Mutations in an antibody against a gammaproteobacterial recombinase

The target is a recombinase from Gammaproteobacteria, with the sequence MNKADKARFDALTDQGCIVCRLVLSVWTPPDIHHLRSGVGMGQRSGHERTIPLCHTHHQGQWGIHAMGTRAWEAHFGYSEERLLTITNALLRGEQCEA

The starting antibody Fv, numbered sequentially along each chain, is VH: QVQLKESGPGLVAPSQSLSITCTVSGFSLTRYGVNWVRQPPGKGLEWLGMITGSGRTFYNSALKSRLSISKDNSKSQVFLKMNSLHTDDTARYYCARVKGPELDYWGQGTTLTVSS VL: DIQMTQSPASLSASVGETVTITCRASGNILSYLAWYQQKQGKSPQLLVYYASELADGVPSRFSGSGSGTQYSLKINSLQPEDFGSYYCQHIGSGPRTFGGGTKLEIK

Backbone model:
């Protein structure tokens, strides 16, 4: 993992879970989730296609890995791609308050 | 480790103002939010409001006109202020940390009595 | 604001029994619901979050379930330390209202 990737992951950690931020207006310690859209089974997207998700929204019972991408997006009202767009905007210093 | 402790005046006359301080340790107020909750004697829990890590505030709509929540990150303190007190405001007042949406750590609470 | 209707308001049960407490939301809360236990004279303690996730250190005899507007807390094989008050709370967006509480007393 290069310097740019580590800097991205550190910034995502500081940002907190993007679902908790947008839906609930709270900060929650996140994991780094590699987007599943556009990749095959068992494969991983690149480090630039990552979003911060807390355990509950990532791997827990209501997480994207437990529910599957389509059901999860329908449940929370955000696509992975939309969340990636918002995440990247926040990294550039565009405002989205938690 | 994570601790929250409320301190307040104990007894206040009707129509006066309340100020309660929540002092926290073991976590940063720049990330974690804090909720205020009260409980009248023998009754249930009532959510009052929240301040986020970034300083945004949210209030119980029925009490919003009388409530103000603020904080001082460098002193690790969160403040609850309530104006125009009634005897119905007699309660135990708690602060609690927000991790995710849930309240994972609570203070012991401090009792406010509103009496003439 | 979302209203949380909790029932029953009080419940008597014996050690070893199984009890269920229910909580109804006035609108869909998308499983953003927590359960708290409060023993007399103590602060509330988190039991369950996101409707069904057990908080750390909570015994497996506690379980939460439900979705949409209907939620339940089940306590299997009641122990003496389980008597006290229980509250649900909406923990989603908007005001984070509590249910009215359930007092669980020893029969």
């Amino acid at each position: 993992m290069n310097k740019a990737d580590k800097a991205r992951f550190d910034a995502l950690t500081d940002q907190g879970c993007i679902v908790c931020r947008l839906v609930l207006s709270v900060w929650t310690p996140p994991d780094i989730h590699h987007l599943r859209s556009g990749v095959g089974m068992g494969q991983r997207s690149g480090h630039e296609r990552t979003i911060p998700l807390c355990h509950t929204h990532h791997q827990g019972q209501w997480g994207i890995h437990a529910m599957g991408t389509r059901a999860w997006e329908a449940h929370f009202g955000y696509s992975e791609e939309r969340l990636l767009t918002i995440t990247n905007a926040l990294l550039r210093g565009e405002q989205c308050e938690a | 480790q994570v601790q929250l402790k409320e301190s307040g005046p104990g007894l206040v006359a009707p129509s006066q103002s309340l100020s309660i301080t929540c002092t926290v340790s073991g976590f940063s107020l720049t990330r974690y939010g804090v909720n205020w909750v009260r409980q009248p004697p023998g009754k249930g829990l009532e959510w009052l409001g929240m301040i986020t890590g970034s300083g945004r505030t949210f209030y119980n709509s029925a009490l919003k006109s009388r409530l103000s929540i603020s904080k001082d990150n460098s002193k690790s303190q969160v403040f609850l202020k309530m104006n125009s007190l009634h005897t119905d405001d007699t309660a135990r007042y708690y602060c609690a940390r927000v991790k995710g949406p849930e309240l994972d750590y609570w203070g012991q609470g401090t009792t406010l009595t509103v009496s003439s | 604001d979302i209203q949380m209707t909790q029932s029953p308001a009080s419940l008597s049960a014996s050690v070893g029994e199984t009890v269920t407490i229910t909580c109804r939301a006035s609108g869909n809360i998308l499983s953003y619901l927590a359960w708290y236990q409060q023993k007399q004279g103590k602060s509330p303690q988190l039991l369950v979050y996101y409707a069904s996730e057990l908080a750390d250190g909570v015994p497996s005899r506690f379980s939460g379930s439900g979705s949409g507007t209907q939620y339940s807390l089940k306590i299997n094989s009641l122990q003496p330390e389980d008597f006290g008050s229980y509250y649900c709370q909406h923990i989603g967006s908007g005001p984070r209202t509590f249910g009215g509480g359930t007092k669980l007393e020893i029969k």

All the structures and outcomes here are a model's predictions, and none comes from an experiment.

The first design has arginine in place of heavy Gly100 and leucine in place of light Glu53. The glycine, in CDR-H3, hydrogen bonds through its backbone to target Thr28, and the glutamate, in CDR-L2, bonds to the backbone of target Gln61. The pair scores far below the starting antibody, which remains the template, the best design so far and the one on which new mutations are made. The model cannot place this variant reliably, so there are no new contacts to read. Arginine may be too bulky, and leucine cannot make the glutamate's hydrogen bond, but either could be responsible.

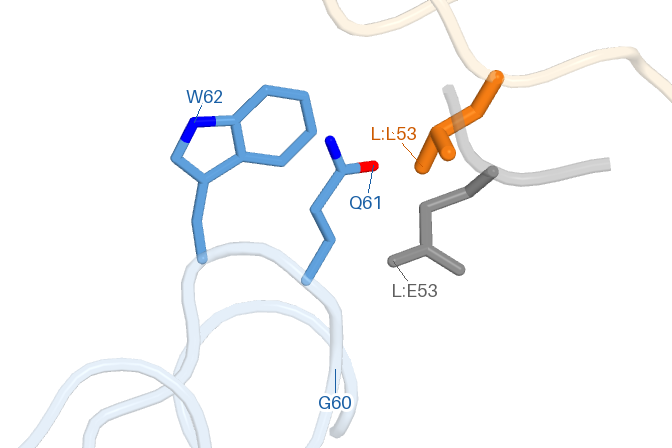
Leucine in place of light Glu53, with the old side chain in gray, the new one in orange, and target Gly60, Gln61 and Trp62 in blue. The close-ups each come from a single predicted structure, whose polar contacts are dashed; the description keeps to bonds found in a majority of the models.

In CDR-L3, the next design puts phenylalanine in place of light Ile91 and aspartate in place of light Ser93. Both original residues graze target Leu24, and the serine also brushes target Val23. This combination is expected to hurt. No dependable binding mode emerges, though a larger ring or a negative charge might sit awkwardly beside these aliphatic side chains.

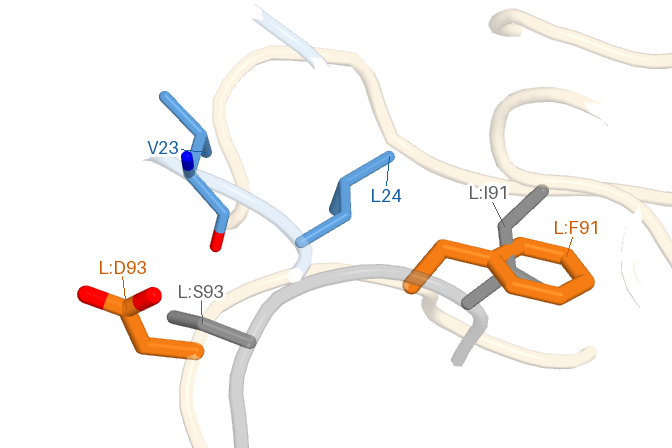
Phenylalanine in place of light Ile91 and aspartate in place of light Ser93, with target Val23 and Leu24.

Serine in place of light Tyr32 comes together with leucine in place of light Ser93. The tyrosine, in CDR-L1, lies against target Val23, Leu24 and Phe76 and hydrogen bonds to target His57, while Ser93 sits at the edge of that patch. Predicted binding is greatly reduced, and the model settles on no convincing complex. I suspect the missing ring, since serine cannot cover the same hydrophobic surface, but the leucine may contribute.

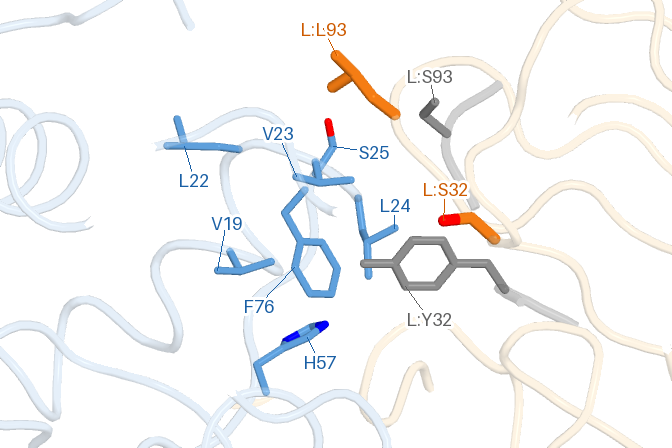
Serine in place of light Tyr32 and leucine in place of light Ser93, with target Val23, Leu24, His57 and Phe76.

Another design has histidine in place of heavy Arg56 and isoleucine in place of light Tyr50. The arginine, in CDR-H2, only skims target Ser25, Glu97 and Ala98. The tyrosine, in CDR-L2, rests on target Thr56 and His57, and its backbone hydrogen bonds to target Trp62. By the model, this variant is far less likely to bind. Its position on the target is too uncertain to show whether the branched isoleucine or the shorter histidine is the trouble.

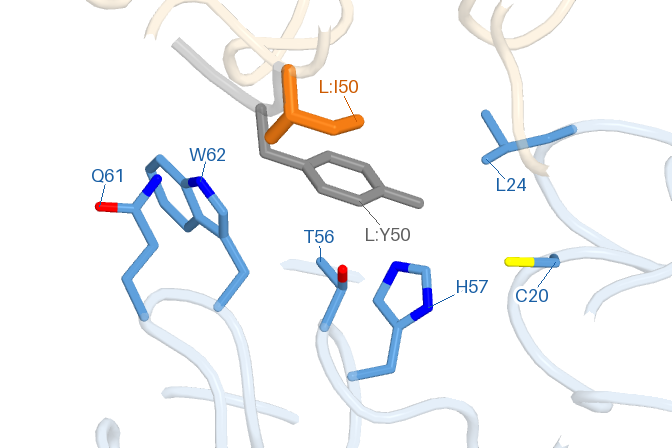
Isoleucine in place of light Tyr50, with target Thr56, His57, Gln61 and Trp62.

Isoleucine in place of heavy Val98 adds a carbon to a CDR-H3 side chain that leans on target Val26. The mutation is predicted to be tolerated, with no clear gain, so the template stays. Isoleucine meets the same valine, and the extra carbon seems to add nothing useful. Elsewhere, the backbone bond from light Tyr50 to target Trp62 drops out.

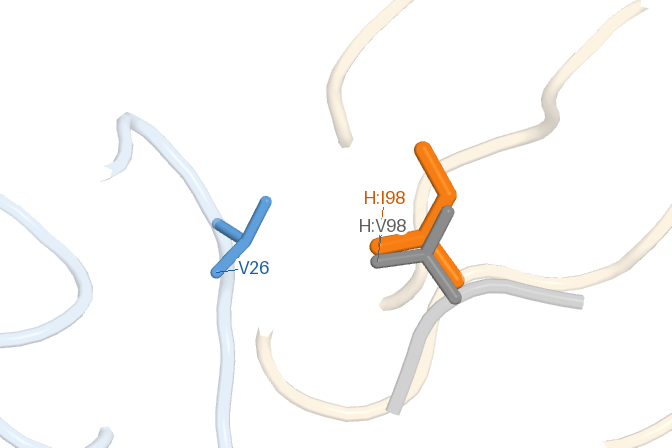
Isoleucine in place of heavy Val98, with target Val26.

Next come aspartate in place of heavy Gly100 and tryptophan in place of light Ser52. The glycine makes its backbone bond to target Thr28, and the serine, in CDR-L2, hydrogen bonds to target Gln61. Together the mutations are predicted to be very damaging, and they leave no trustworthy structure. Side chains of either charge have now fared badly at heavy position 100, which suggests a need for glycine's small size or flexibility, although neither was tried alone.

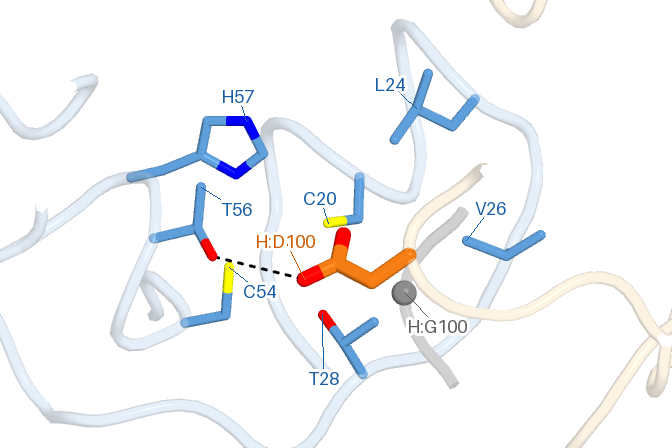
Aspartate in place of heavy Gly100, with target Leu24, Val26, Thr28, Thr56 and His57.

The following design has glycine in place of heavy Lys99 and alanine in place of light Ser31. The lysine, in CDR-H3, makes glancing contact with target Thr28 and Pro29, and the serine, in CDR-L1, sits against target Trp62. Predicted binding is improved, and both mutations enter the template. Gly99 lightly touches target Trp27, Thr28 and Pro29, while Ala31 stays on Trp62. Light Tyr32 now packs against target His57, as light Tyr50 exchanges that histidine for target Phe76. The hydrogen bonds from heavy Gly100 to target Thr28 and from light Arg96 to the backbone of target Leu24 are lost. Glycine may let the loop settle differently, and alanine may suit the nonpolar indole, but the credit cannot be divided.

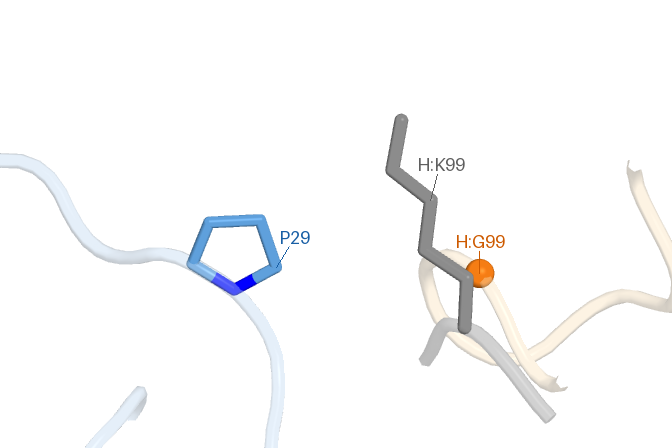
Glycine in place of heavy Lys99, with target Pro29.

On this template, leucine in place of light Tyr50 is paired with serine in place of light Glu53. Here the tyrosine contacts target Thr56, Trp62 and Phe76, and the glutamate lies along target Gly60 and Gln61, bonding to the latter's backbone. The design scores below the template. Leucine keeps Thr56 and Trp62 and makes a backbone bond to the tryptophan, but misses Phe76. Serine hardly reaches Gln61, and light Tyr32 loses its packing against target His57. The shorter side chains probably leave this surface less well covered.

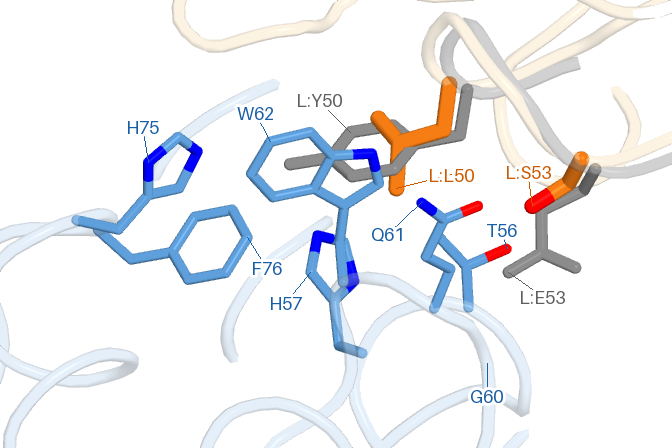
Leucine in place of light Tyr50 and serine in place of light Glu53, with target Thr56, Gly60, Gln61, Trp62 and Phe76.

Asparagine in place of heavy Val98 brings a polar group to the contact with target Val26. Predicted binding is essentially unchanged, and the template keeps valine. Asparagine still touches Val26, and light Arg96 regains its bond to the backbone of target Leu24. Against that, heavy Met50, light Tyr32 and light Tyr50 lose their packing on target Val26, His57 and Trp62, respectively. With isoleucine and asparagine both tolerated, this position seems fairly permissive toward side chains of moderate size.

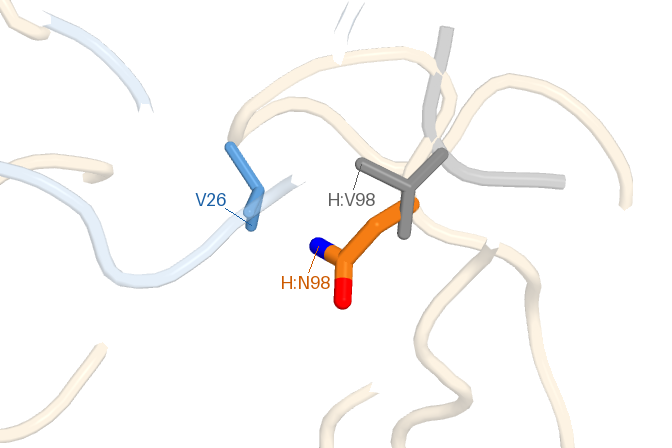
Asparagine in place of heavy Val98, with target Val26.

Isoleucine in place of light Tyr32 changes the residue that spans target Val23, Leu24, His57 and Phe76 and hydrogen bonds to the histidine. The mutation is expected to hurt. Isoleucine retains only Leu24. Light Tyr50 picks up a bond to His57, but heavy Met50 comes away from target Val26 and light Ser52 loses a bond to target Trp62. Hydrophobicity alone is apparently insufficient here, and the tyrosine probably matters for its broad ring and hydroxyl.

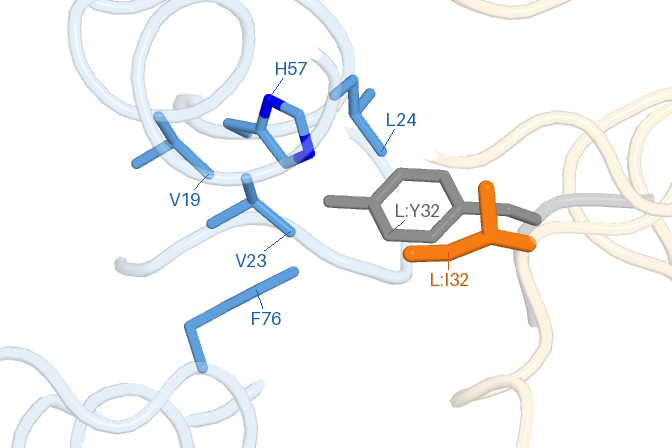
Isoleucine in place of light Tyr32, with target Val19, Val23, Leu24, His57 and Phe76.

Back in CDR-L2, a design puts aspartate in place of both light Tyr50, which touches target Thr56, Trp62 and Phe76, and light Glu53, which touches target Gly60 and Gln61. Predicted binding is reduced. Asp50 packs against Thr56, hydrogen bonds to it, and bonds through its backbone to Trp62. Asp53 scarcely meets Gln61, and the bond from light Ser52 to Trp62 disappears. Since aspartate keeps the glutamate's charge, the lost contacts at position 53 point to a need for length.

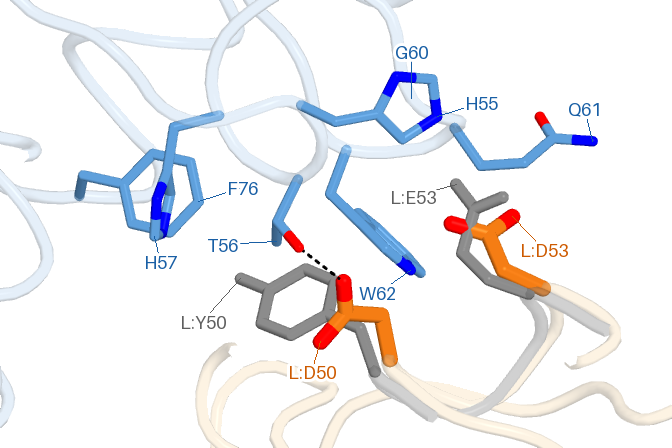
Aspartate in place of both light Tyr50 and light Glu53, with target Thr56, Gly60, Gln61, Trp62 and Phe76.

Isoleucine in place of heavy Met50 is then combined with leucine in place of light Glu53. The methionine, in CDR-H2, rests on target Val26, while the glutamate holds the backbone of target Gln61. This design scores far below the template. Ile50 only brushes Val26, and Leu53 has just a faint contact with target Thr56. Light Tyr50 also leaves target Phe76, and light Ser52 loses its bond to target Trp62. Loosening separate parts of the interface at once may explain the size of the drop.

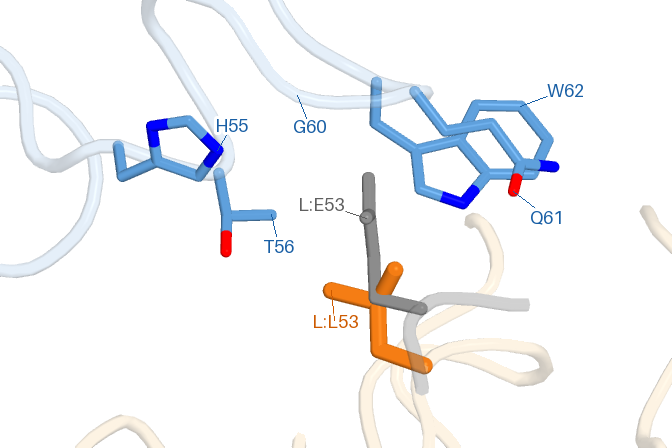
Leucine in place of light Glu53, with target His55, Thr56, Gly60, Gln61 and Trp62.

The next design carries tyrosine in place of heavy Phe58 and leucine in place of light Arg96. The phenylalanine, in CDR-H2, lies on target Ser25, and the arginine, in CDR-L3, just reaches target Val26. The model finds this variant less likely to bind. Neither new residue keeps a consistent contact, and the antibody shifts. Heavy Arg31 loses its salt bridge to target Asp14, heavy Val98 leaves Val26, and light Ala31 leaves target Trp62. Heavy Thr52 now meets target Trp27 and light Glu53 bonds to Trp62, but heavy Arg56 ends up near the like charge of target Arg21. The cost probably reflects this wider rearrangement, which either mutation could have started.

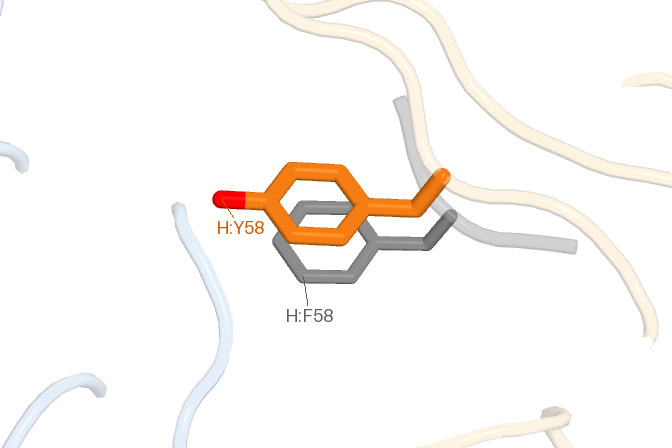
Tyrosine in place of heavy Phe58, with the old antibody laid onto the new pose and no target residue near enough to draw.

Aspartate in place of light Tyr50 appears again, now with leucine in place of light Ser52. The tyrosine covers target Thr56, Trp62 and Phe76, and the serine hydrogen bonds to target Gln61 and Trp62. The pair is predicted to be advantageous and joins the template. Asp50 makes the same contacts with Thr56 and Trp62 as before, and Leu52 packs against Gln61 and Trp62, while light Tyr32 gives up its packing on target Val23. The earlier Asp50 design had serine at 52 and aspartate at 53, so the reversal plausibly comes from leucine's nonpolar contact with the indole, from keeping Glu53, or from both. Whether Asp50 helps by itself is unresolved.

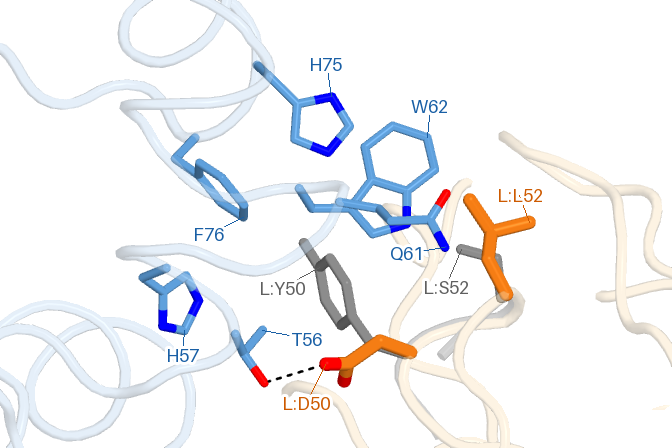
Aspartate in place of light Tyr50 and leucine in place of light Ser52, with target Thr56, His57, Gln61, Trp62 and Phe76.

Alanine in place of heavy Gly33 adds a methyl group at a CDR-H1 position with no persistent target contact. It scores above the template and is carried forward. The alanine just touches target Val26, and across the interface the backbone of light Leu30 gains a hydrogen bond to target His75. The methyl may fill a small gap or steady the loop, though so slight a contact does not fully explain the gain.

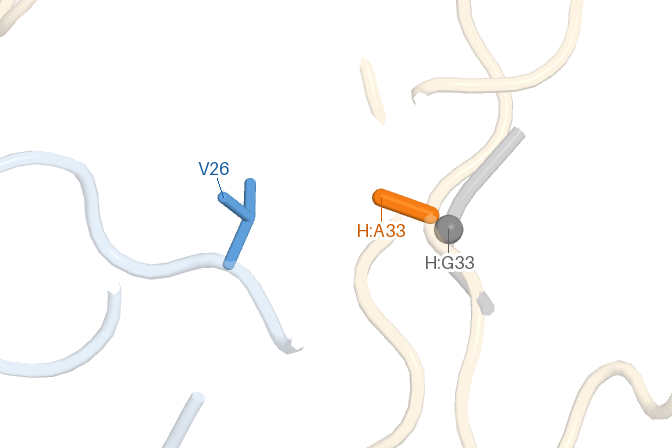
Alanine in place of heavy Gly33, with target Val26.

Phenylalanine in place of heavy Pro101 is paired with arginine in place of light Ala31. The proline, in CDR-H3, sits on target Leu24, and the alanine on target Trp62. Predicted binding is sharply reduced, and the template stands. The model offers no reliable arrangement to inspect. Either large side chain could crowd the interface, and removing proline could also change the shape of the loop.

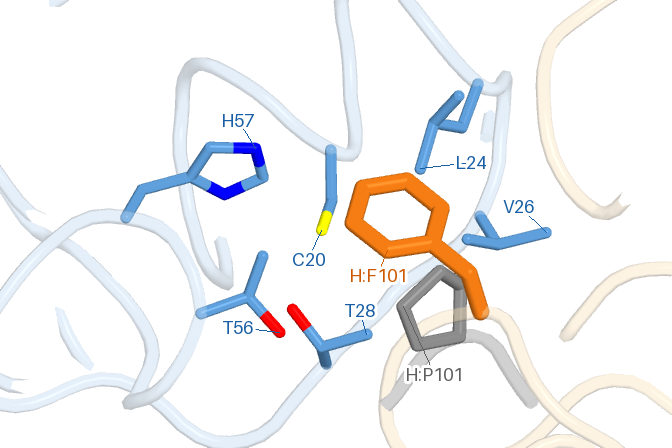
Phenylalanine in place of heavy Pro101, with the variant laid onto the earlier design's pose beside target Leu24, Val26, Thr28, Thr56 and His57.

The best design overall therefore has alanine in place of heavy Gly33, glycine in place of heavy Lys99, alanine in place of light Ser31, aspartate in place of light Tyr50 and leucine in place of light Ser52. It scores far above the starting antibody, and its interface is predicted with confidence.

Its sequence is VH: QVQLKESGPGLVAPSQSLSITCTVSGFSLTRYAVNWVRQPPGKGLEWLGMITGSGRTFYNSALKSRLSISKDNSKSQVFLKMNSLHTDDTARYYCARVGGPELDYWGQGTTLTVSS VL: DIQMTQSPASLSASVGETVTITCRASGNILAYLAWYQQKQGKSPQLLVYDALELADGVPSRFSGSGSGTQYSLKINSLQPEDFGSYYCQHIGSGPRTFGGGTKLEIK

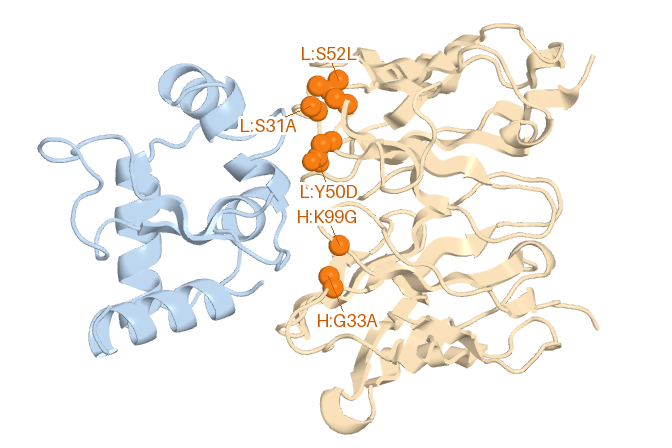
The whole final complex, with the target in pale blue, the antibody in pale orange and the side chains that differ from the start as orange spheres.

Against this target, the predictions favor close, largely nonpolar cover of the stretch from Leu24 to Trp27. Heavy Pro101 lies on target Leu24, heavy Phe58 on Ser25, heavy Met50 and Val98 on Val26, and heavy Tyr32 and Arg31 on Trp27. Alanine is preferred to glycine at heavy 33, the only gain traced to a single mutation, while heavy 98 also accepts isoleucine or asparagine. Around this patch, heavy Arg31 and Arg56 form salt bridges with target Asp14 and Glu97, and heavy Thr52 and Ser54 bond to the backbone of target Ala98.

On the light chain, the predictions favor tyrosine at 32 to bridge target Leu24, His57 and Phe76, and the full length of glutamate at 53 to reach target His55 and the backbone of Gln61. They also favor aspartate at light 50, bonded to target Thr56, together with leucine at light 52 against target Gln61 and Trp62. Alanine at light 31, also on Trp62, is favored in company with glycine at heavy 99.

The clearest thing to avoid is losing the ring of light Tyr32. On the weaker evidence of paired mutations, the predictions also argue against shortening light Glu53 or making it nonpolar, putting a charged side chain at heavy Gly100, and adding bulk at heavy Pro101 and light Ala31.